# Mutating a minibinder against a Bordetella universal stress family protein

The target was a universal stress family protein from Bordetella.

Target sequence: MLKILVPVDGSDAALRALQDAIDLAKDSRQGGELFLLNVQVPIVSGHAKRFLSQDQIDSYYKAESDEAFERALPLAQASGLTVHSDMRNGQYGDTIVGYAKEKGCTRIVMGTRGLGSVGGLLLGSVAQKVISLSPLPVTLVK

Starting binder: SEEIEELKEIAREMAEELKKYLEENPDDPDYEAIEELITLLEKFAEDASYMKELKKAVKKREFSDEEERDYLQVMLIILYELEKVLEQQ

The two are predicted to dock like this:
């Protein structure tokens, strides 16, 4: 049974990675499940937080999570596979790998780059961190 | 509106705090990037049309220091609040 973790952030790269994970799960004789994860990095500094109410912070994270799932969740659900989705607060790479372990995922499928990357040769910092930390196979999708 | 003026005042205050930070940390490896953000915050405080330019600059930045990253996140939230106010008009 494949249990594929797909980090999502609302980018086209995340959607391409999700489609690749769908194709992989559907081609598997074992079948597969999808785990979509959106990671939000919390504000830790009391100095920085003083500019905002907790309601403003919570509203923003909700909006970011909704946007991240807006295209990804319908695409995954249309596949007919079992789909799980979650949002977690934490540092991107650590949280992705920790979530994979928590859910018993068998692999991670993710984009090579985040928003704002220039030049097709760069591997994004999140992907580099996940590769460094992950005990699981990691598929990087352009 | 009162909401927009509040957001502009927060931007002014953040710019001042970042200026003090740079005075205390002249060798910060992100010094020039922080200067750019200060300039954009000040422009935004005078003219909200700089919202999109500020948002673009914030989103492309990746700082190693946790407090600097937290300030970027606060800037994104301020800009999100402004977008909500402007969309209601």
């Amino acid at each position: 049974m494949l249990k594929i973790l797909v980090p999502v952030d609302g980018s086209d790269a995340a959607l391409r990675a999700l489609q690749d994970a769908i194709d992989l799960a559907k081609d598997s004789r074992q079948g597969g499940e999808l785990f979509l994860l959106n990671v939000q990095v919390p504000i830790v500094s009391g100095h920085a937080k003083r500019f905002l109410s907790q309601d403003q912070i919570d509203s923003y994270y909700k909006a970011e999570s909704d946007e991240a799932f807006e295209r990804a969740l319908p695409l995954a659900q249309a596949s007919g596979l079992t789909v799980h989705s979650d949002m977690r607060n934490g540092q991107y790479g650590d949280t992705i790998v920790g979530y994979a372990k928590e859910k018993g995922c068998t692999r991670i499928v993710m984009g090579t780059r985040g928003l704002g990357s220039v030049g097709g040769l760069l591997l994004g910092s999140v992907a580099q961190k996940v590769i460094s930390l992950s005990p699981l196979p990691v598929t990087l999708v352009k | 509106s009162e909401e927009i003026e509040e957001l502009k005042e927060i931007a002014r205050e953040m710019a001042e705090e970042l200026k003090k930070y740079l005075e205390e940390n002249p060798d910060d490896p992100d010094y020039e990037a922080i200067e750019e953000l200060i300039t954009l915050l000040e422009k935004f405080a005078e003219d909200a049309s700089y919202m999109k330019e500020l948002k673009k600059a914030v989103k492309k930045r990746e700082f190693s220091d946790e407090e600097e990253r937290d300030y970027l996140q606060v800037m994104l939230i301020i800009l999100y609040e402004l977008e909500k106010v402007l969309e209601q008009q």

Nothing here was measured; every structure and outcome was a computed prediction.

## I78→L, Y80→F, E87→A

The variant I78→L, Y80→F and E87→A gave a predicted gain in affinity. On binder helix 4, F80 kept tyrosine's packing against target S59, Y60 and A63 but lost its hydrogen bond to S59. Position 78 stopped grazing target L52, and 87 remained out of contact. These contacts did not explain the gain. The variant became the working design.

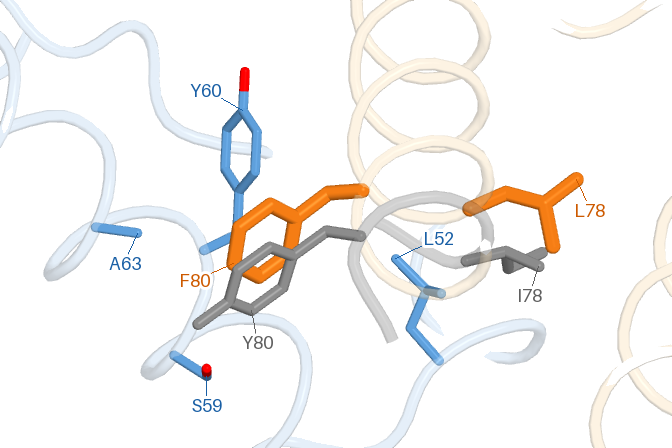
Y80→F and I78→L near target L52, S59, Y60 and A63, with old side chains gray, new ones orange and target residues blue. Dashes in these pictures mark polar contacts in a single prediction; only those that persist from model to model count as bonds in the text.

## E17→T, E66→Q, I77→L, F80→H

With E17→T, E66→Q, I77→L and F80→H applied, predicted binding was sharply reduced. E17, on binder helix 1, had formed a salt bridge with target R50, while I77 and F80 had both met target Y60. Disturbing either patch might have mattered, but the variant could not be placed reliably.

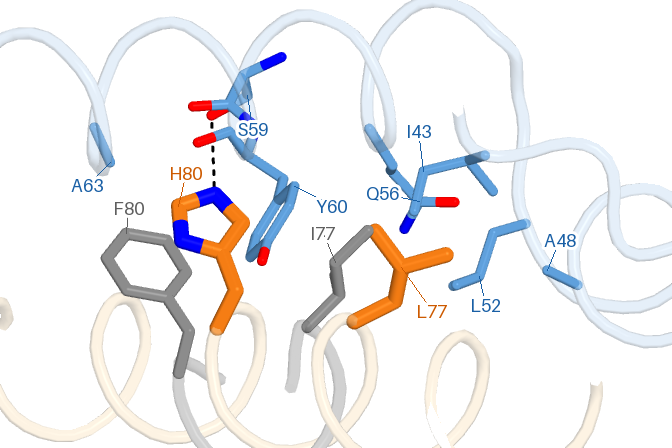
I77→L and F80→H near target L52, S59, Y60 and A63.

## E66→V, D70→Y, K84→L

Swapping in E66→V, D70→Y and K84→L left a much weaker predicted binder, its position uncertain. Binder D70 had hydrogen-bonded to the target's loop backbone at V44 and S45, and K84 to target S59. A bulky tyrosine probably fitted that loop poorly, and leucine's side chain could form no hydrogen bond.

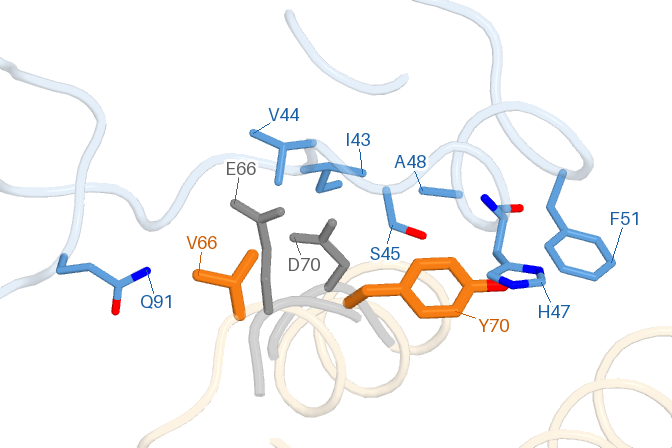
D70→Y and E66→V beside target I43, V44 and S45.

## E67→P, R69→Q, Q73→G

With E67→P, R69→Q and Q73→G on the binder, computed affinity fell far below the working design's. No dependable arrangement emerged. Glycine removed a side chain that had rested on target I43 and Y61, and both proline and glycine may have destabilized helix 4.

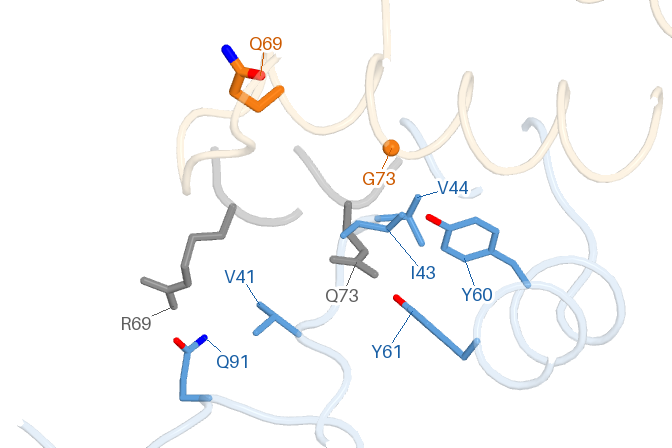
Q73→G and R69→Q near target I43, Y61 and Q91.

## M14→N, R69→P, Q73→N

The variant M14→N, R69→P and Q73→N showed a large predicted loss in affinity. Binder M14 had leaned on target F51, and Q73 on target I43 and Y61. Short, polar asparagines perhaps covered those surfaces badly, and proline could have bent helix 4, but the modelled complex was too uncertain to tell.

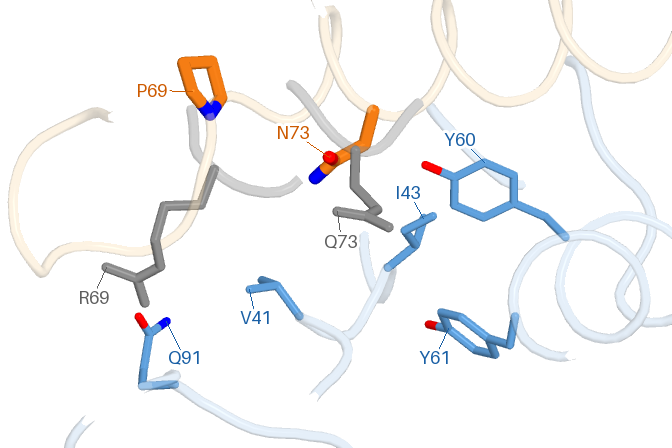
Q73→N and R69→P near target I43, Y61 and Q91.

## E13→D, Y71→M, V74→D

With E13→D, Y71→M and V74→D applied, expected binding dropped steeply, and no trustworthy placement was found. Binder Y71 and V74 had covered target A48 and F51, with V74 also reaching L52. Burying a charge in that hydrophobic patch was a plausible cost, as was losing the aromatic ring.

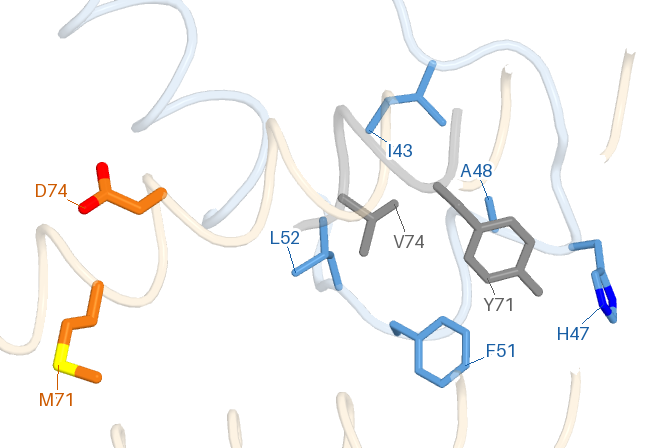
V74→D and Y71→M, overlaid on the earlier design's pose, near target A48, F51 and L52.

## I10→T, E62→R, E66→Q

Swapping in I10→T, E62→R and E66→Q produced a stronger predicted binder. T10 still touched target F51, and Q66 still touched target V44, which binder D70 now also pressed against. Loop position 62 traded a hydrogen bond to target S125 for a faint contact with G116. No single cause stood out, and all three mutations entered the working design.

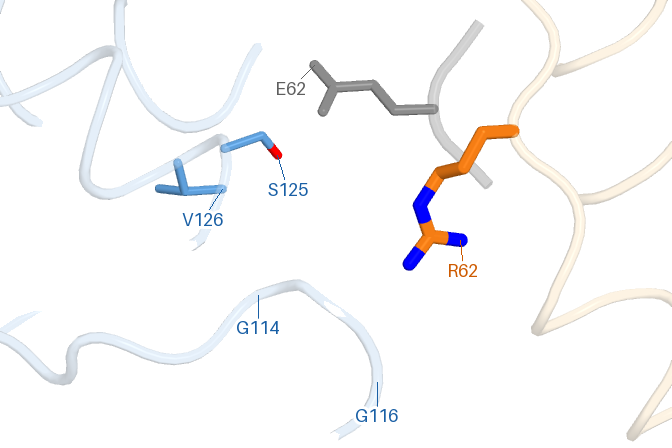
E62→R near target G116 and S125.

## M14→L, D70→W, F80→T

With M14→L, D70→W and F80→T on the binder, predicted affinity decreased greatly, and the binding mode was unresolved. Tryptophan seemed too large to replace D70 against the target's V44 and S45 backbone, while threonine removed the ring that had lain against target Y60.

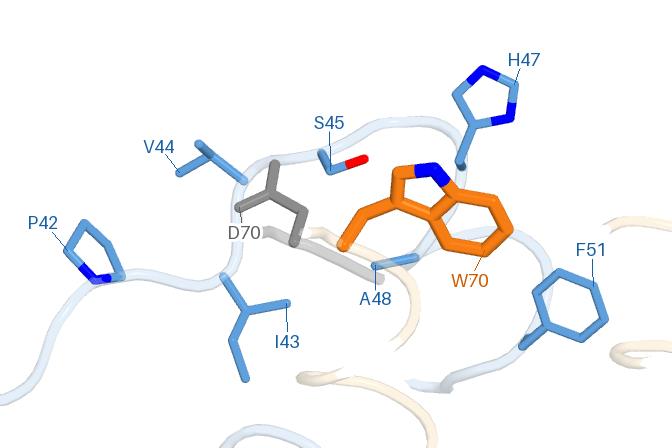
D70→W beside target I43, V44 and S45.

## R62→Y, D70→E, Q73→D

The variant R62→Y, D70→E and Q73→D suffered a large computed loss in affinity and could not be positioned with confidence. Glutamate kept D70's charge, but its extra carbon may have spoiled the backbone hydrogen bonds. D73 also put a charge where glutamine had met the target's hydrophobic I43.

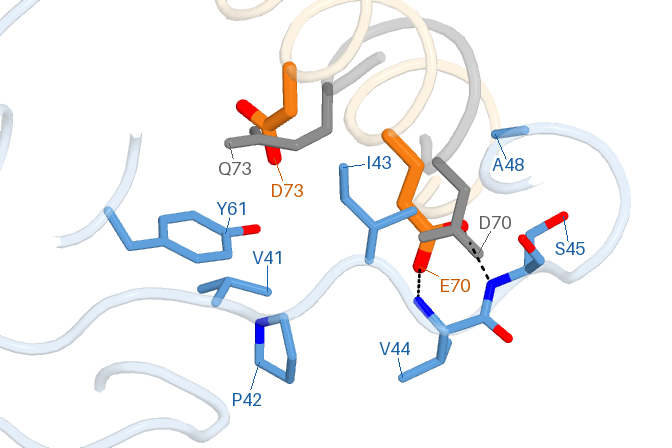
D70→E and Q73→D near target I43, V44, S45 and Y61.

## E13→Q, E68→K, Q73→L, V85→A

With E13→Q, E68→K, Q73→L and V85→A applied, predicted binding was enhanced. L73 kept the contact with target I43 and added Y60, suggesting that a hydrophobic side chain suited this surface. Binder E67 gained packing and a hydrogen bond with target S45. Q13 now only brushed target F51, and positions 68 and 85 made no lasting contact. All four mutations joined the working design and shared the credit.

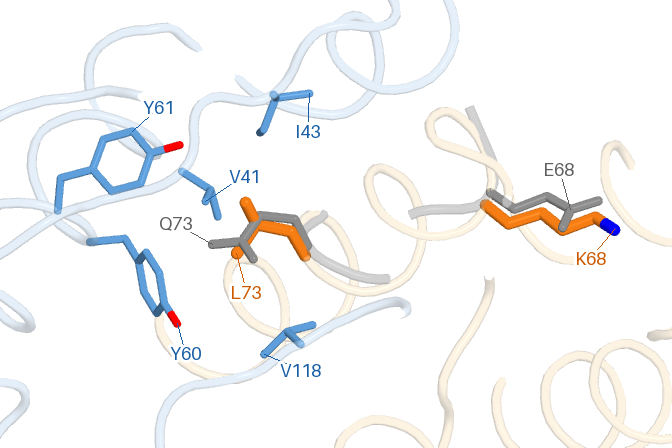
Q73→L and E68→K with target I43, Y60 and Y61.

## V74→F, F80→T, E81→L

Swapping in V74→F, F80→T and E81→L gave a far weaker predicted binder. F74 reached target H47 and F51 but left L52, T80 retained only target Y60, and L81 spread across target Q56, S59 and Y60. The binder shifted, and its T10, M14 and E17 all lost their packing against target F51, perhaps displaced by the larger ring at 74.

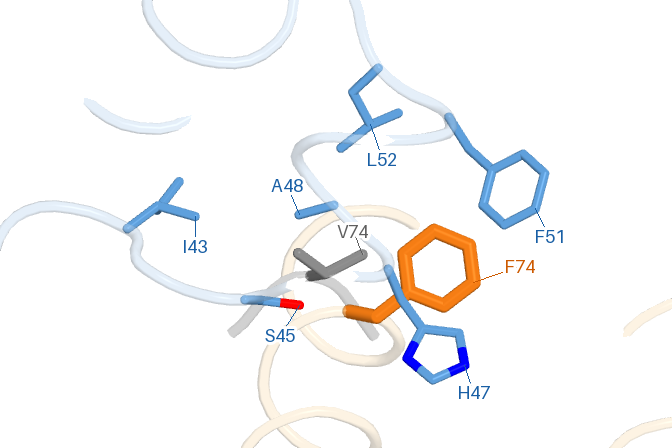
V74→F near target H47, A48, F51 and L52.

## K59→P, L73→Q, L76→I

With K59→P, L73→Q and L76→I on the binder, modelled affinity decreased. Returning to glutamine cost position 73 its contact with target Y60, although I76 moved closer to that ring. Binder I77 lost target Q56 and I57. This fitted a preference for leucine at 73, though proline in helix 3 could also have contributed.

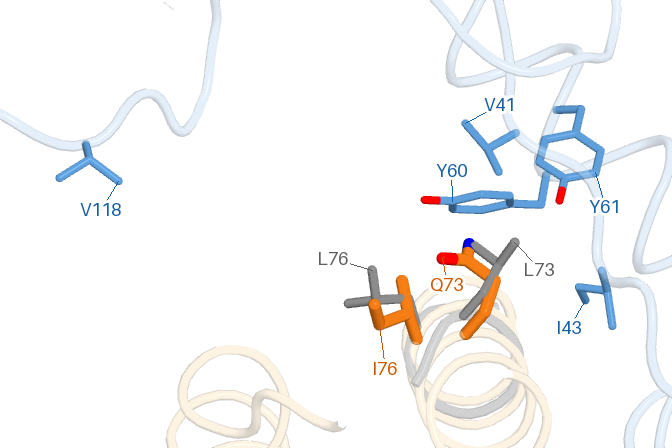
L73→Q and L76→I near target I43 and Y60.

## E17→A, R62→Y, R69→P

The variant E17→A, R62→Y and R69→P brought a large predicted loss in affinity. Alanine removed the salt bridge to target R50, and Y62 merely skimmed target V41 and Y92. The binder moved, with Q66 and E67 releasing target V44 and S45, possibly because proline distorted helix 4 nearby.

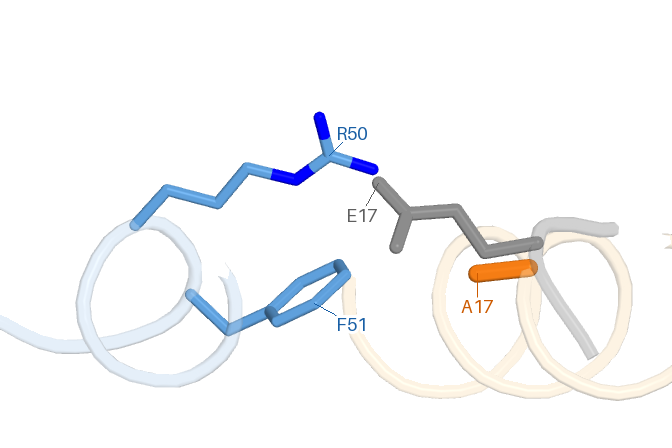
E17→A beside target R50 and F51.

## E17→P, F63→T, L72→R

With E17→P, F63→T and L72→R applied, expected binding was reduced. Positions 63 and 72 had no steady contact before or after. The salt bridge to target R50 vanished again, as did binder E67's hydrogen bond to target S45. New contacts from binder L73 and V74 apparently did not compensate.

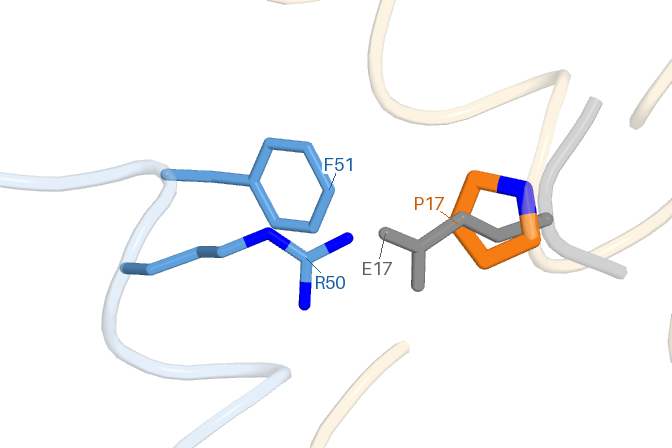
E17→P beside target R50 and F51.

## L7→F, F63→Y, D70→N

Swapping in L7→F, F63→Y and D70→N yielded a much weaker predicted binder. Neither new ring engaged the target. N70 kept the hydrogen bond to the target's V44 backbone but lost the one to S45, and binder E67 lost its bond to target H47. Aspartate's two acceptor oxygens may have served this loop better than an amide could.

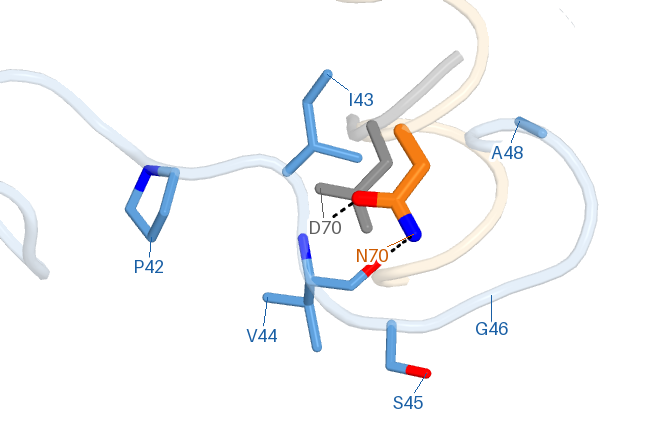
D70→N beside target I43, V44 and S45.

## E17→R, L72→G, L73→R, E81→D

With E17→R, L72→G, L73→R and E81→D on the binder, computed affinity dropped far below the working design's. R17 put a positive charge beside target R50, presumably turning attraction into repulsion, and glycine may have loosened helix 4. R73 left target Y60 and hydrogen-bonded to the V41 backbone, while D81 bonded to target Q56, but these new bonds did not rescue the variant.

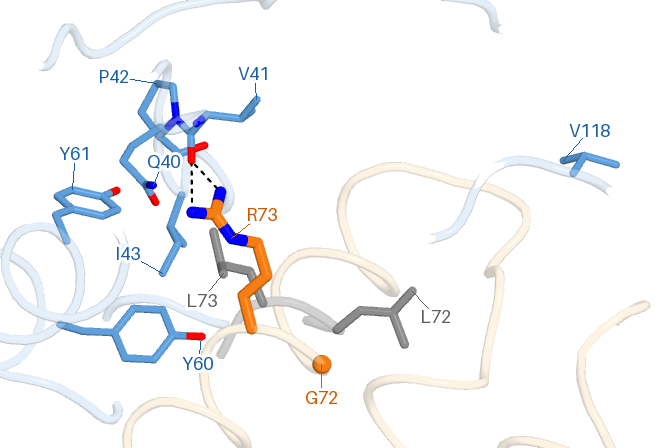
L73→R and L72→G near target V41, I43 and Y60.

## What this target wanted from a binder

The best design was the one completed by E13→Q, E68→K, Q73→L and V85→A. It also carried I10→T, E62→R, E66→Q, I78→L, Y80→F and E87→A. Its interface was modelled with confidence, and its predicted binding far exceeded the starting binder's.

Final sequence: SEEIEELKETARQMAEELKKYLEENPDDPDYEAIEELITLLEKFAEDASYMKELKKAVKKRRFSDQEKRDYLLVMLILLFELEKALAQQ

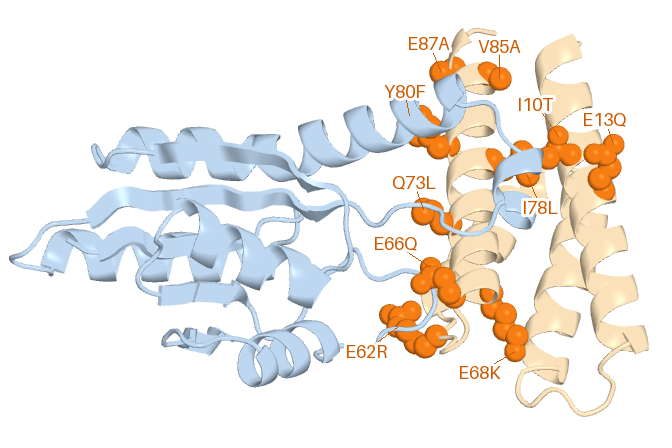
The final complex, with the target pale blue, the binder pale orange and side chains changed from the start as orange spheres.

Because mutations always came in groups, each positional lesson remained an inference. The predictions favored a hydrophobic face on binder helix 4: Y71 and a compact V74 over target A48, leucine at 73 between target I43 and Y60, I77 against target L52, I57 and Y60, and an aromatic phenylalanine at 80 beside target Y60. From helix 1, T10 and M14 covered target F51.

Among polar contacts, they favored aspartate at binder position 70 for the target's V44 and S45 backbone, and glutamate at 17 opposite target R50; every variant replacing either fared worse. Binder E67 added hydrogen bonds to target S45 and H47, and K84 to target S59.

The predictions disfavored variants that put charge at binder positions 73 or 74, extra bulk at 70 or 74, or proline or glycine within the helices.